The starting design is an 85-residue helical minibinder set against a BTB domain-containing protein from Panagrolaimus.

Target sequence: MFESNMKEAKENQMFITDFSHEIVEAAIKLCYHQNLTPSTLSVDNKMLLLLFFDKYDIQHPKEYIENLLIKEITSLNVCKLSNCAVVTNAKNLRQHCSNFLQQCLKAFVPISDFDNLDKDFAVHLLKNSFHHVSKTI

Starting binder sequence: ESLEEVADEMGDDPTPRTFARFLRLLSERMLRARGIDRDSSPALRAFFRTLQRYAAADDDDEDEEAVDSRLVSLFLDFNRRFINQ

Predicted complex (target, then binder):
């Protein structure tokens, strides 16, 4: 599986125009050497990698980048990360962003760029916050 | 009325009316936490009047998803203008 995904990514590098060569190189290196990518990449570059792996349906590196991004959630970037999780269908990142936003709302922590949050995500977030009683299902 | 009780009611009856009531109470609590009087500006008064209209409306003719989206847009703009600098 992983070797198959790496071969596919290499073959697609010749025809990939949606991503910079730095992002494509980082994606290929991550497929080859999972331990080389780095917590040193910016949050923005990690989101571009998440977009890349989602577009080409490369699940294991996608999950790896998703887990790195979860560790970097802050009140300054959570809305940007939430929107990225929606676009990439990154369900684990989405749930962690939702949980973080709910805690911010309950603690009245300011949330940067809250008005840029995806509207459908925001409706769901707000309708599921502040409950007394556990929801059925 | 408490925010948590309205949130539970909204979970049981997820209509734009219950959502508007929830957003009103949440917005009041957010302003109180910052020491801001909800009547301190015409913009705040208009915001709460609009939420109250949706909370009281019998609006069976409108698309609930569209109303929910409008309510969230109002709430997010309120946050930008008065809560999050």
């Amino acid at each position: 599986m992983f070797e198959s995904n790496m071969k596919e990514a290499k073959e697609n590098q010749m025809f990939i125009t949606d991503f910079s060569h730095e992002i494509v190189e980082a994606a290929i290196k991550l497929c080859y050497h999972q331990n080389l990518t780095p917590s040193t990449l910016s949050v923005d570059n990690k989101m571009l990698l998440l977009l890349f792996f989602d577009k080409y349906d490369i699940q294991h590196p996608k999950e790896y980048i998703e887990n790195l991004l979860i560790k970097e959630i802050t009140s300054l970037n959570v809305c940007k990360l939430s929107n990225c999780a929606v676009v990439t269908n990154a369900k684990n990142l989405r749930q962690h962003c939702s949980n973080f936003l709910q805690q911010c709302l309950k603690a009245f922590v300011p949330i940067s760029d809250f008005d840029n949050l995806d509207k459908d995500f925001a409706v769901h977030l707000l309708k599921n916050s502040f409950h007394h009683v556990s929801k059925t299902i | 009325e408490s925010l948590e009780e309205v949130a539970d009611e909204m979970g049981d009856d997820p209509t734009p009316r219950t959502f508007a009531r929830f957003l009103r109470l949440l917005s009041e609590r957010m302003l109180r936490a910052r020491g801001i009087d909800r009547d301190s500006s015409p913009a705040l008064r208009a915001f709460f009047r609009t939420l109250q209209r949706y909370a009281a409306a019998d609006d069976d003719d409108e698309d609930e998803e569209a109303v929910d989206s409008r309510l969230v847009s109002l709430f997010l703009d309120f946050n930008r203008r008065f809560i999050n600098q």

The binder presents helices 1, 2 and 4. On the first two, L3, A7, F22 and L26 gather around target F130, while F19 lies across target V123, L126 and K127. Farther along helix 2, R29, M30 and A33 meet target F108. Helix 4 covers target F114 with F75, L76 and N79, and forms salt bridges from D68 to target K127 and from R80 to target D115.

All structures and binding outcomes here come from computational predictions, not measurements. Each round mutates the baseline, the best design so far, and is compared with it.

What happens when F19T puts a small polar residue in helix 2?

Prediction: Binding is predicted to weaken sharply. The original ring spans target V123, L126 and K127, and the mutant has no reliable placement on the target. Threonine probably lacks the reach and nonpolar area to cover that patch.

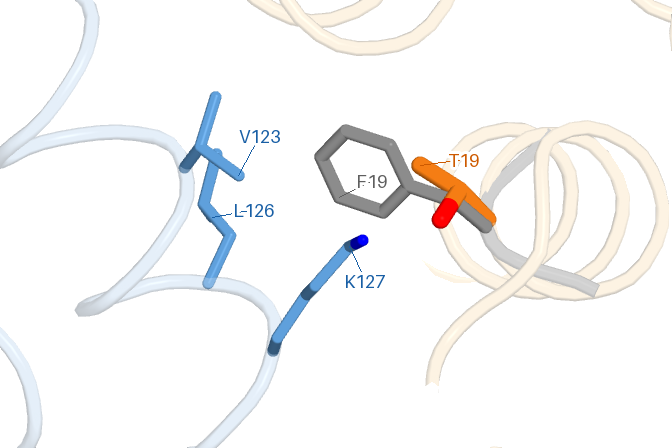
F19T overlaid on the earlier pose near target V123, L126 and K127, with the old side chain gray, the new one orange and target residues blue. Throughout, dashed lines are the polar contacts of just the one model drawn; the discussion ignores those that don't recur across predictions.

How does the binder respond to M10F+S69E?

Prediction: The modelled interface deteriorates badly. M10 in helix 1 rests against target K127, and S69 in helix 4 only grazes target K119. A glutamate could in principle pair with that lysine, but the mutant settles into no dependable pose, and this round cannot separate the two mutations.

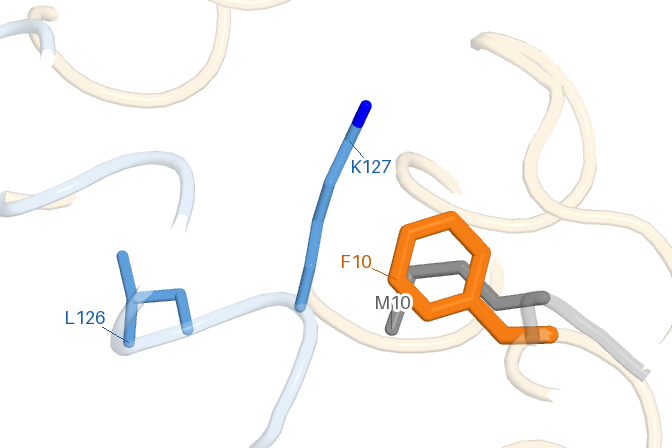
M10F shown with target L126 and K127.

What about P14R in a loop, together with V72D in helix 4?

Prediction: The pair is predicted to be neutral, and the baseline stays. The binder, however, sits differently. P14 has no stable partner, whereas R14 meets target Y32. V72 touches target A122 and V123, whereas D72 merely brushes target I28. The tie therefore says little about whether the original nonpolar patch tolerates a charge.

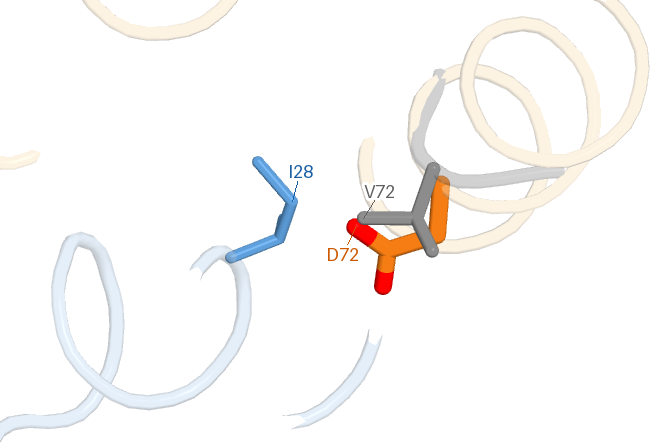
V72D beside target I28, with the old binder overlaid on the new pose.

What does L3F do near the start of helix 1?

Prediction: This variant is predicted to bind more weakly. The leucine lies against target F130, but the phenylalanine meets target I58 in a shifted pose. Binder A7 loses its backbone hydrogen bond to target H131, and F19 leaves target V123. The larger ring may not fit where the leucine sits.

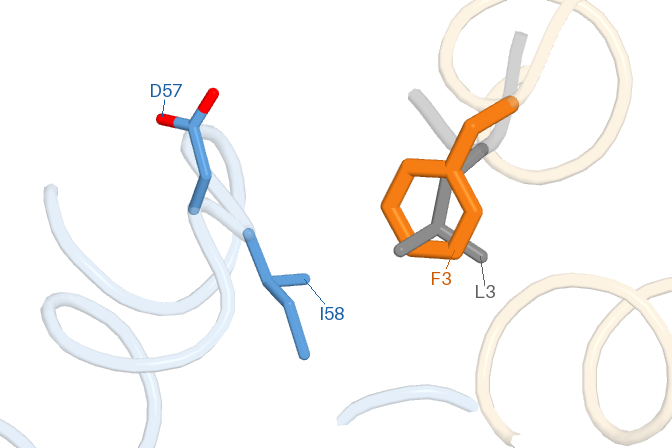
L3F near target D57 and I58, with the old binder overlaid on the new pose.

How does M10F fare on its own?

Prediction: It is predicted to be strongly deleterious. The methionine's contact with target K127 gives way to a complex with no trustworthy arrangement, so M10F is damaging even without S69E. A rigid ring may be hard to accommodate where a flexible chain fits.

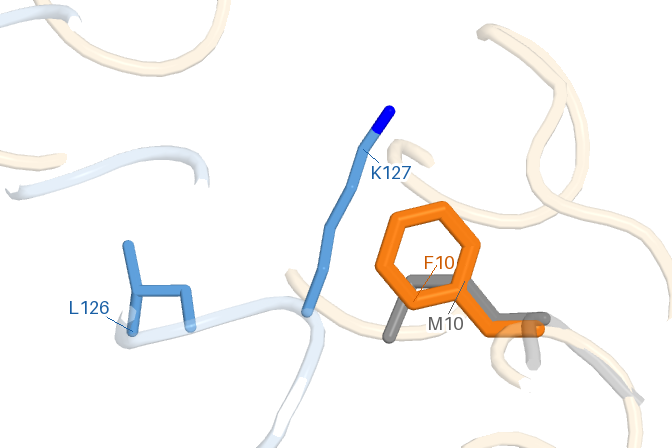
M10F overlaid on the earlier pose, with target L126 and K127.

What comes of combining F22Y+D68L?

Prediction: The combination is predicted to weaken binding severely, and no convincing pose emerges. F22 touches target L126 and F130, so tyrosine brings a hydroxyl toward nonpolar neighbors. D68 touches target V123 and pairs with target K127, a salt bridge that leucine cannot make. Either change could be responsible.

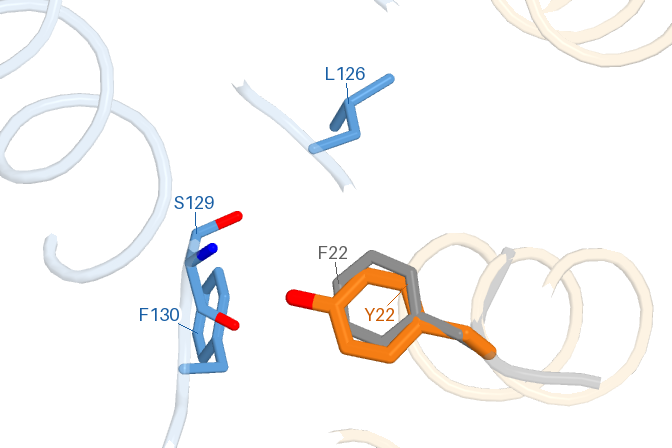
F22Y overlaid on the earlier pose, with target L126, S129 and F130.

Does M30I make a difference in helix 2?

Prediction: Modelled binding is essentially unchanged, so the baseline keeps its methionine. Both side chains lean on target F108, which suggests that this ring accepts a branched nonpolar partner about as readily as an unbranched one.

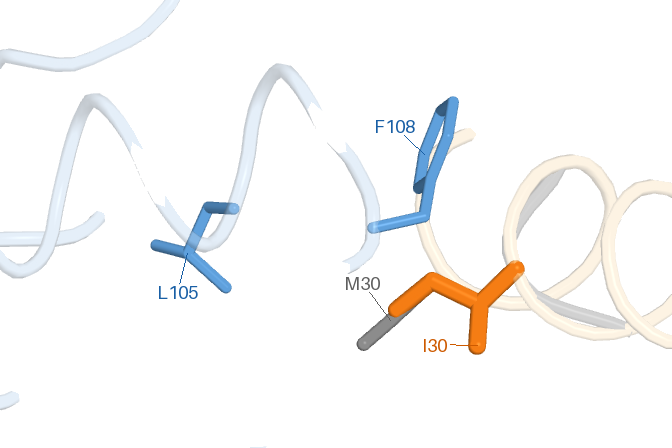
M30I alongside target L105 and F108.

And F19V+M30K, both in the same helix?

Prediction: The modelled interface suffers a large decline, leaving the binder's position uncertain. Valine offers less surface than phenylalanine to target V123, L126 and K127, while lysine brings a charge toward target F108. The result echoes F19T, though the lysine may share the blame.

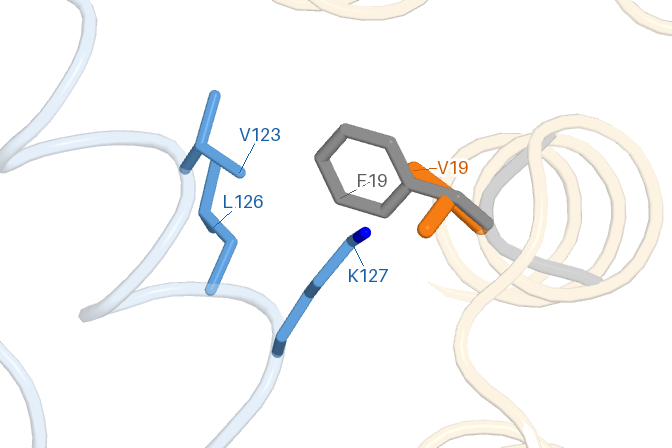
F19V overlaid on the earlier pose, with target V123, L126 and K127.

What follows from M10D+N84F, at opposite ends of the chain?

Prediction: Together they are predicted to leave binding about level, and neither is kept. D10 gives up methionine's contact with target K127. Near the binder's tail, F84 trades asparagine's hydrogen bond to the target I111 backbone for broader packing across target V109, P110, I111 and F114.

The pose also shifts. Binder D13 now hydrogen-bonds to target H131, and P14 and T18 reach target F130, but the A7 hydrogen bond to target H131 disappears, as do the contacts of F19 with target V123 and F22 with target L126. Gains and losses may simply cancel.

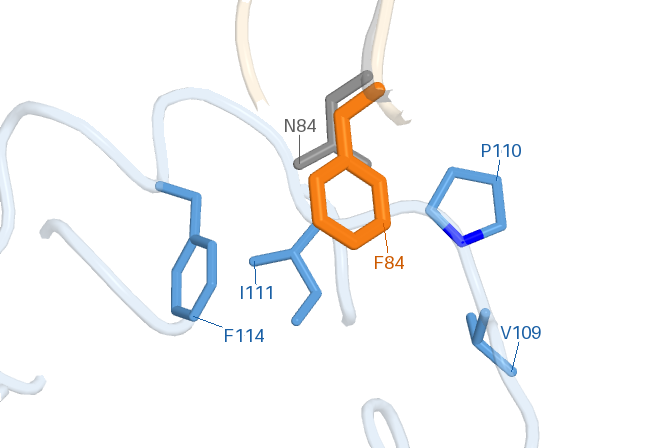
N84F with target V109, P110, I111 and F114.

Where does M30P+R34W take the design?

Prediction: Weaker binding is predicted, in a different pose. M30 originally leans on target F108, and R34 skims target F108, V109 and P110. Afterward, P30 only just reaches target H33 and W34 has no consistent partner. Proline lacks the backbone NH that a helix relies on and may distort helix 2, although its effect is not isolated.

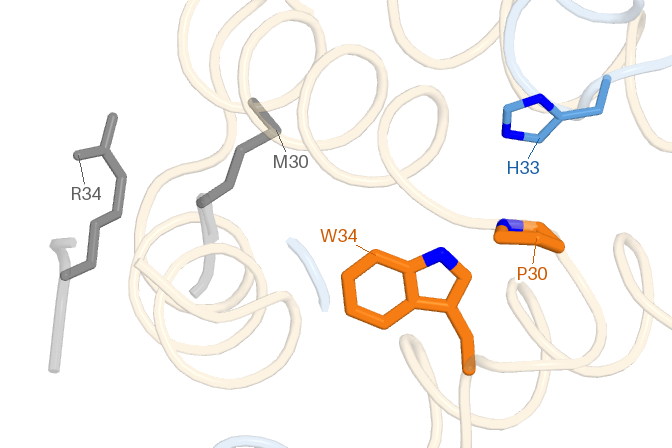
M30P+R34W with target H33, the old binder overlaid on the new pose.

What is the effect of pairing D13N in a loop with F22A in helix 2?

Prediction: The pair is predicted to strengthen binding and becomes the baseline. Position 13 has no lasting target contact before or after. A22 keeps the contact with target F130 but no longer reaches target L126. Meanwhile binder M10 and F19 both gain target F130, L3 gains target S134, and F19 leaves target V123.

Removing a bulky ring may let its neighbors close around target F130. Still, D13N removes a negative charge at the same time, so neither mutation can claim the credit alone.

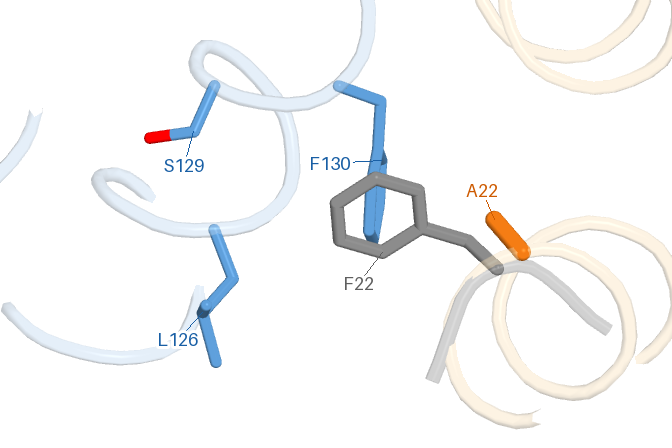
F22A with target L126, S129 and F130.

How does this baseline take D68Y in helix 4?

Prediction: The mutation is predicted to be deleterious. Tyrosine still lies against target K127, but loses aspartate's salt bridge and its contact with target V123. Binder A7 swaps target H131, hydrogen bond included, for target V133, and L3 leaves target S134, while F75 picks up target F114. Packing against the lysine seems a poor substitute for pairing with its charge.

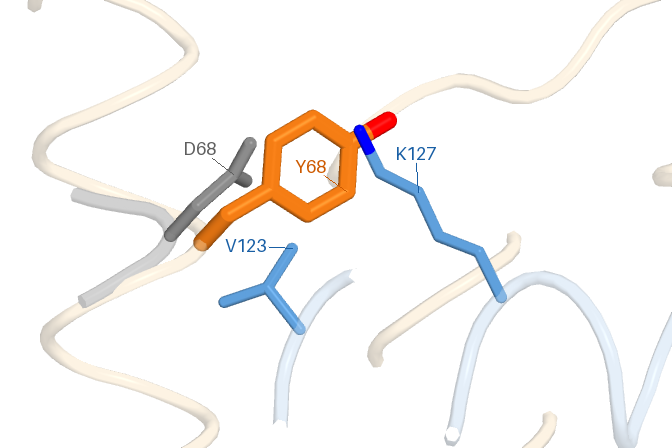
D68Y with target V123 and K127.

What if V72A trims a side chain on the same helix?

Prediction: This design is predicted to bind more tightly, and V72A joins the baseline. Valine touches target A122, V123 and L126, whereas alanine touches only V123, and neighboring binder S73 now reaches target K119. The smaller side chain may let helix 4 settle more comfortably, and alanine also suits a helix better than valine does.

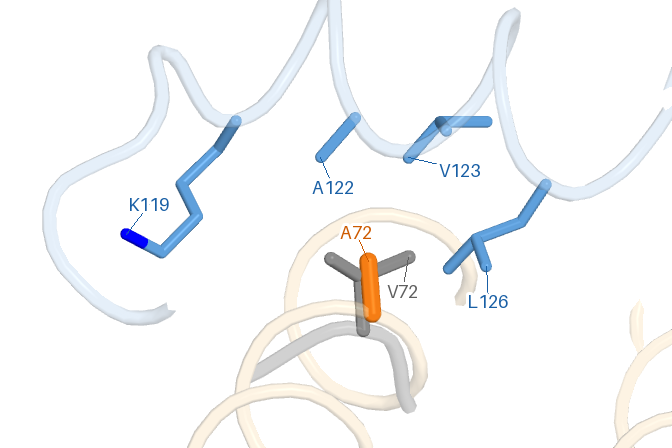
V72A with target K119, A122, V123 and L126.

What does L23M, one nonpolar residue for another, do in helix 2?

Prediction: The modelled interface deteriorates markedly. L23 sits against target F130 in this baseline, but methionine makes only glancing contact with target L126 and F130. Binder A7 and D8 lose their respective hydrogen bond and packing with target H131, and R29 loses a hydrogen bond to the target V133 backbone. Leucine's branched shape may support the surrounding fit.

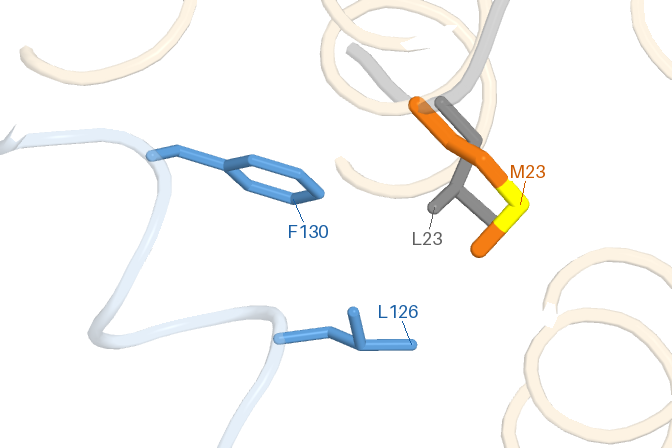
L23M with target L126 and F130.

How does glutamine compare with phenylalanine in F19Q?

Prediction: A large loss of binding is predicted. F19 here spans target V123, L126, K127 and F130, of which Q19 retains only K127. The pose shifts, bringing new hydrogen bonds from binder D8 and G11 to target H132 and a contact from M10 to target H131. But A7 loses target F130 and its hydrogen bond to H131, and L3 leaves target S134. As with the other replacements at 19, the likely problem is the missing broad, nonpolar ring.

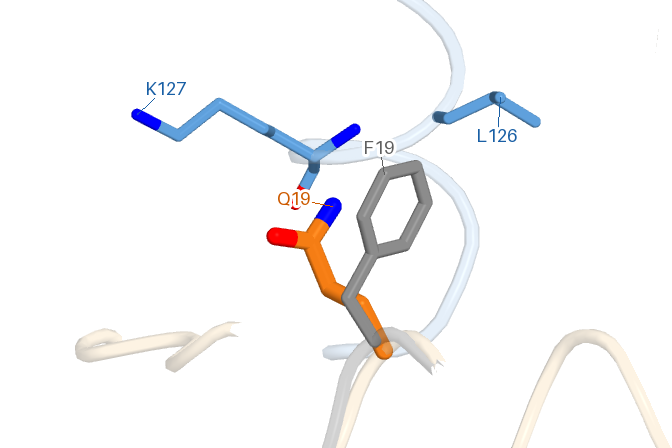
F19Q with target L126 and K127, the old binder overlaid on the new pose.

What does reversing a charge with E4R do to helix 1?

Prediction: The reversal is predicted to be beneficial and is carried forward. Glutamate only skims target H131 and S134, and arginine only skims target V133, so direct contacts do not explain the gain. The rest of the helix changes partners: L3 moves from target S134 to K106 and F108, V6 reaches target F130, and A7 leaves target H131, hydrogen bond and all. That reseating may be what helps.

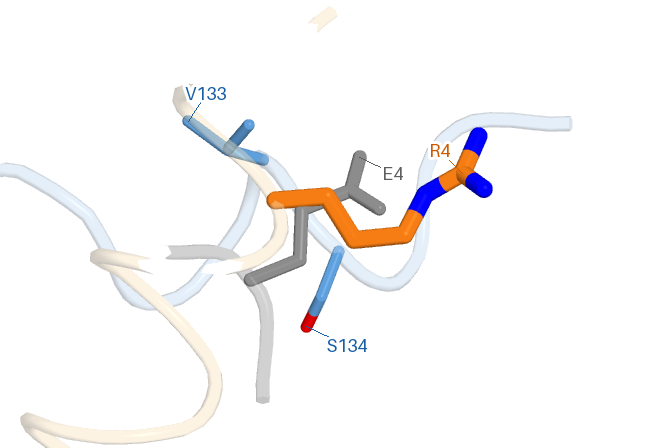
E4R near target V133 and S134, with the old binder overlaid on the new pose.

What happens with A7V+D68Y?

Prediction: The variant is predicted to bind far more weakly, with no well-defined pose. A7 nestles against target F130, V133 and S134, where valine could be crowded. D68Y again removes the charge that pairs with target K127. Since that mutation was unfavorable by itself on an earlier baseline, the cost of A7V remains uncertain.

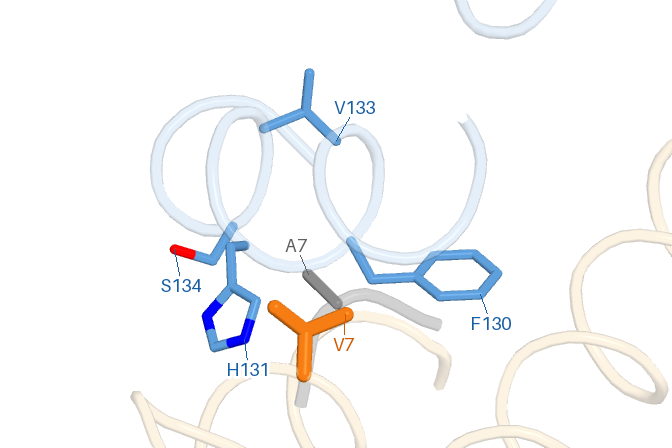
A7V with target F130, H131, V133 and S134.

The best design overall carries E4R+D13N+F22A+V72A. It is predicted to bind far more tightly than the start, with a confidently modelled interface.

Final binder sequence: ESLREVADEMGDNPTPRTFARALRLLSERMLRARGIDRDSSPALRAFFRTLQRYAAADDDDEDEEAVDSRLASLFLDFNRRFINQ

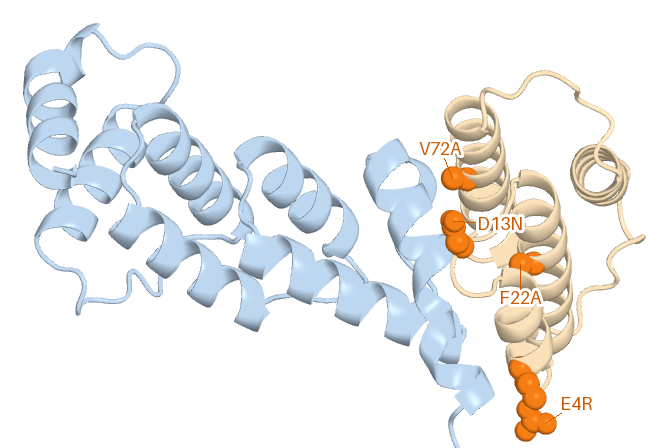
The final complex, with the target pale blue, the binder pale orange and the side chains that differ from the start as orange spheres.

Against this target, the predictions favor a close nonpolar fit around its L126 and F130. Binder V6, A7, M10 and L26 surround target F130, while F19, L23 and F75 cover target L126. Shape appears to matter, with a phenylalanine preferred at binder position 19, leucine at 23 and a small alanine at 72. Alanine also works at 22, though it was tried only alongside D13N.

Binder L3, R29, M30 and A33 meet target F108, with methionine or isoleucine acceptable at 30, while F75, L76 and N79 cover target F114. Among polar features, the predictions favor keeping aspartate at 68 opposite target K127 and choosing arginine over glutamate at 4. The final model also retains the salt bridge from binder R80 to target D115 and the hydrogen bond from binder N84 to the target I111 backbone.

The changes they disfavor most clearly are phenylalanine at binder positions 3 or 10, smaller or polar residues at 19, methionine at 23 and tyrosine at 68.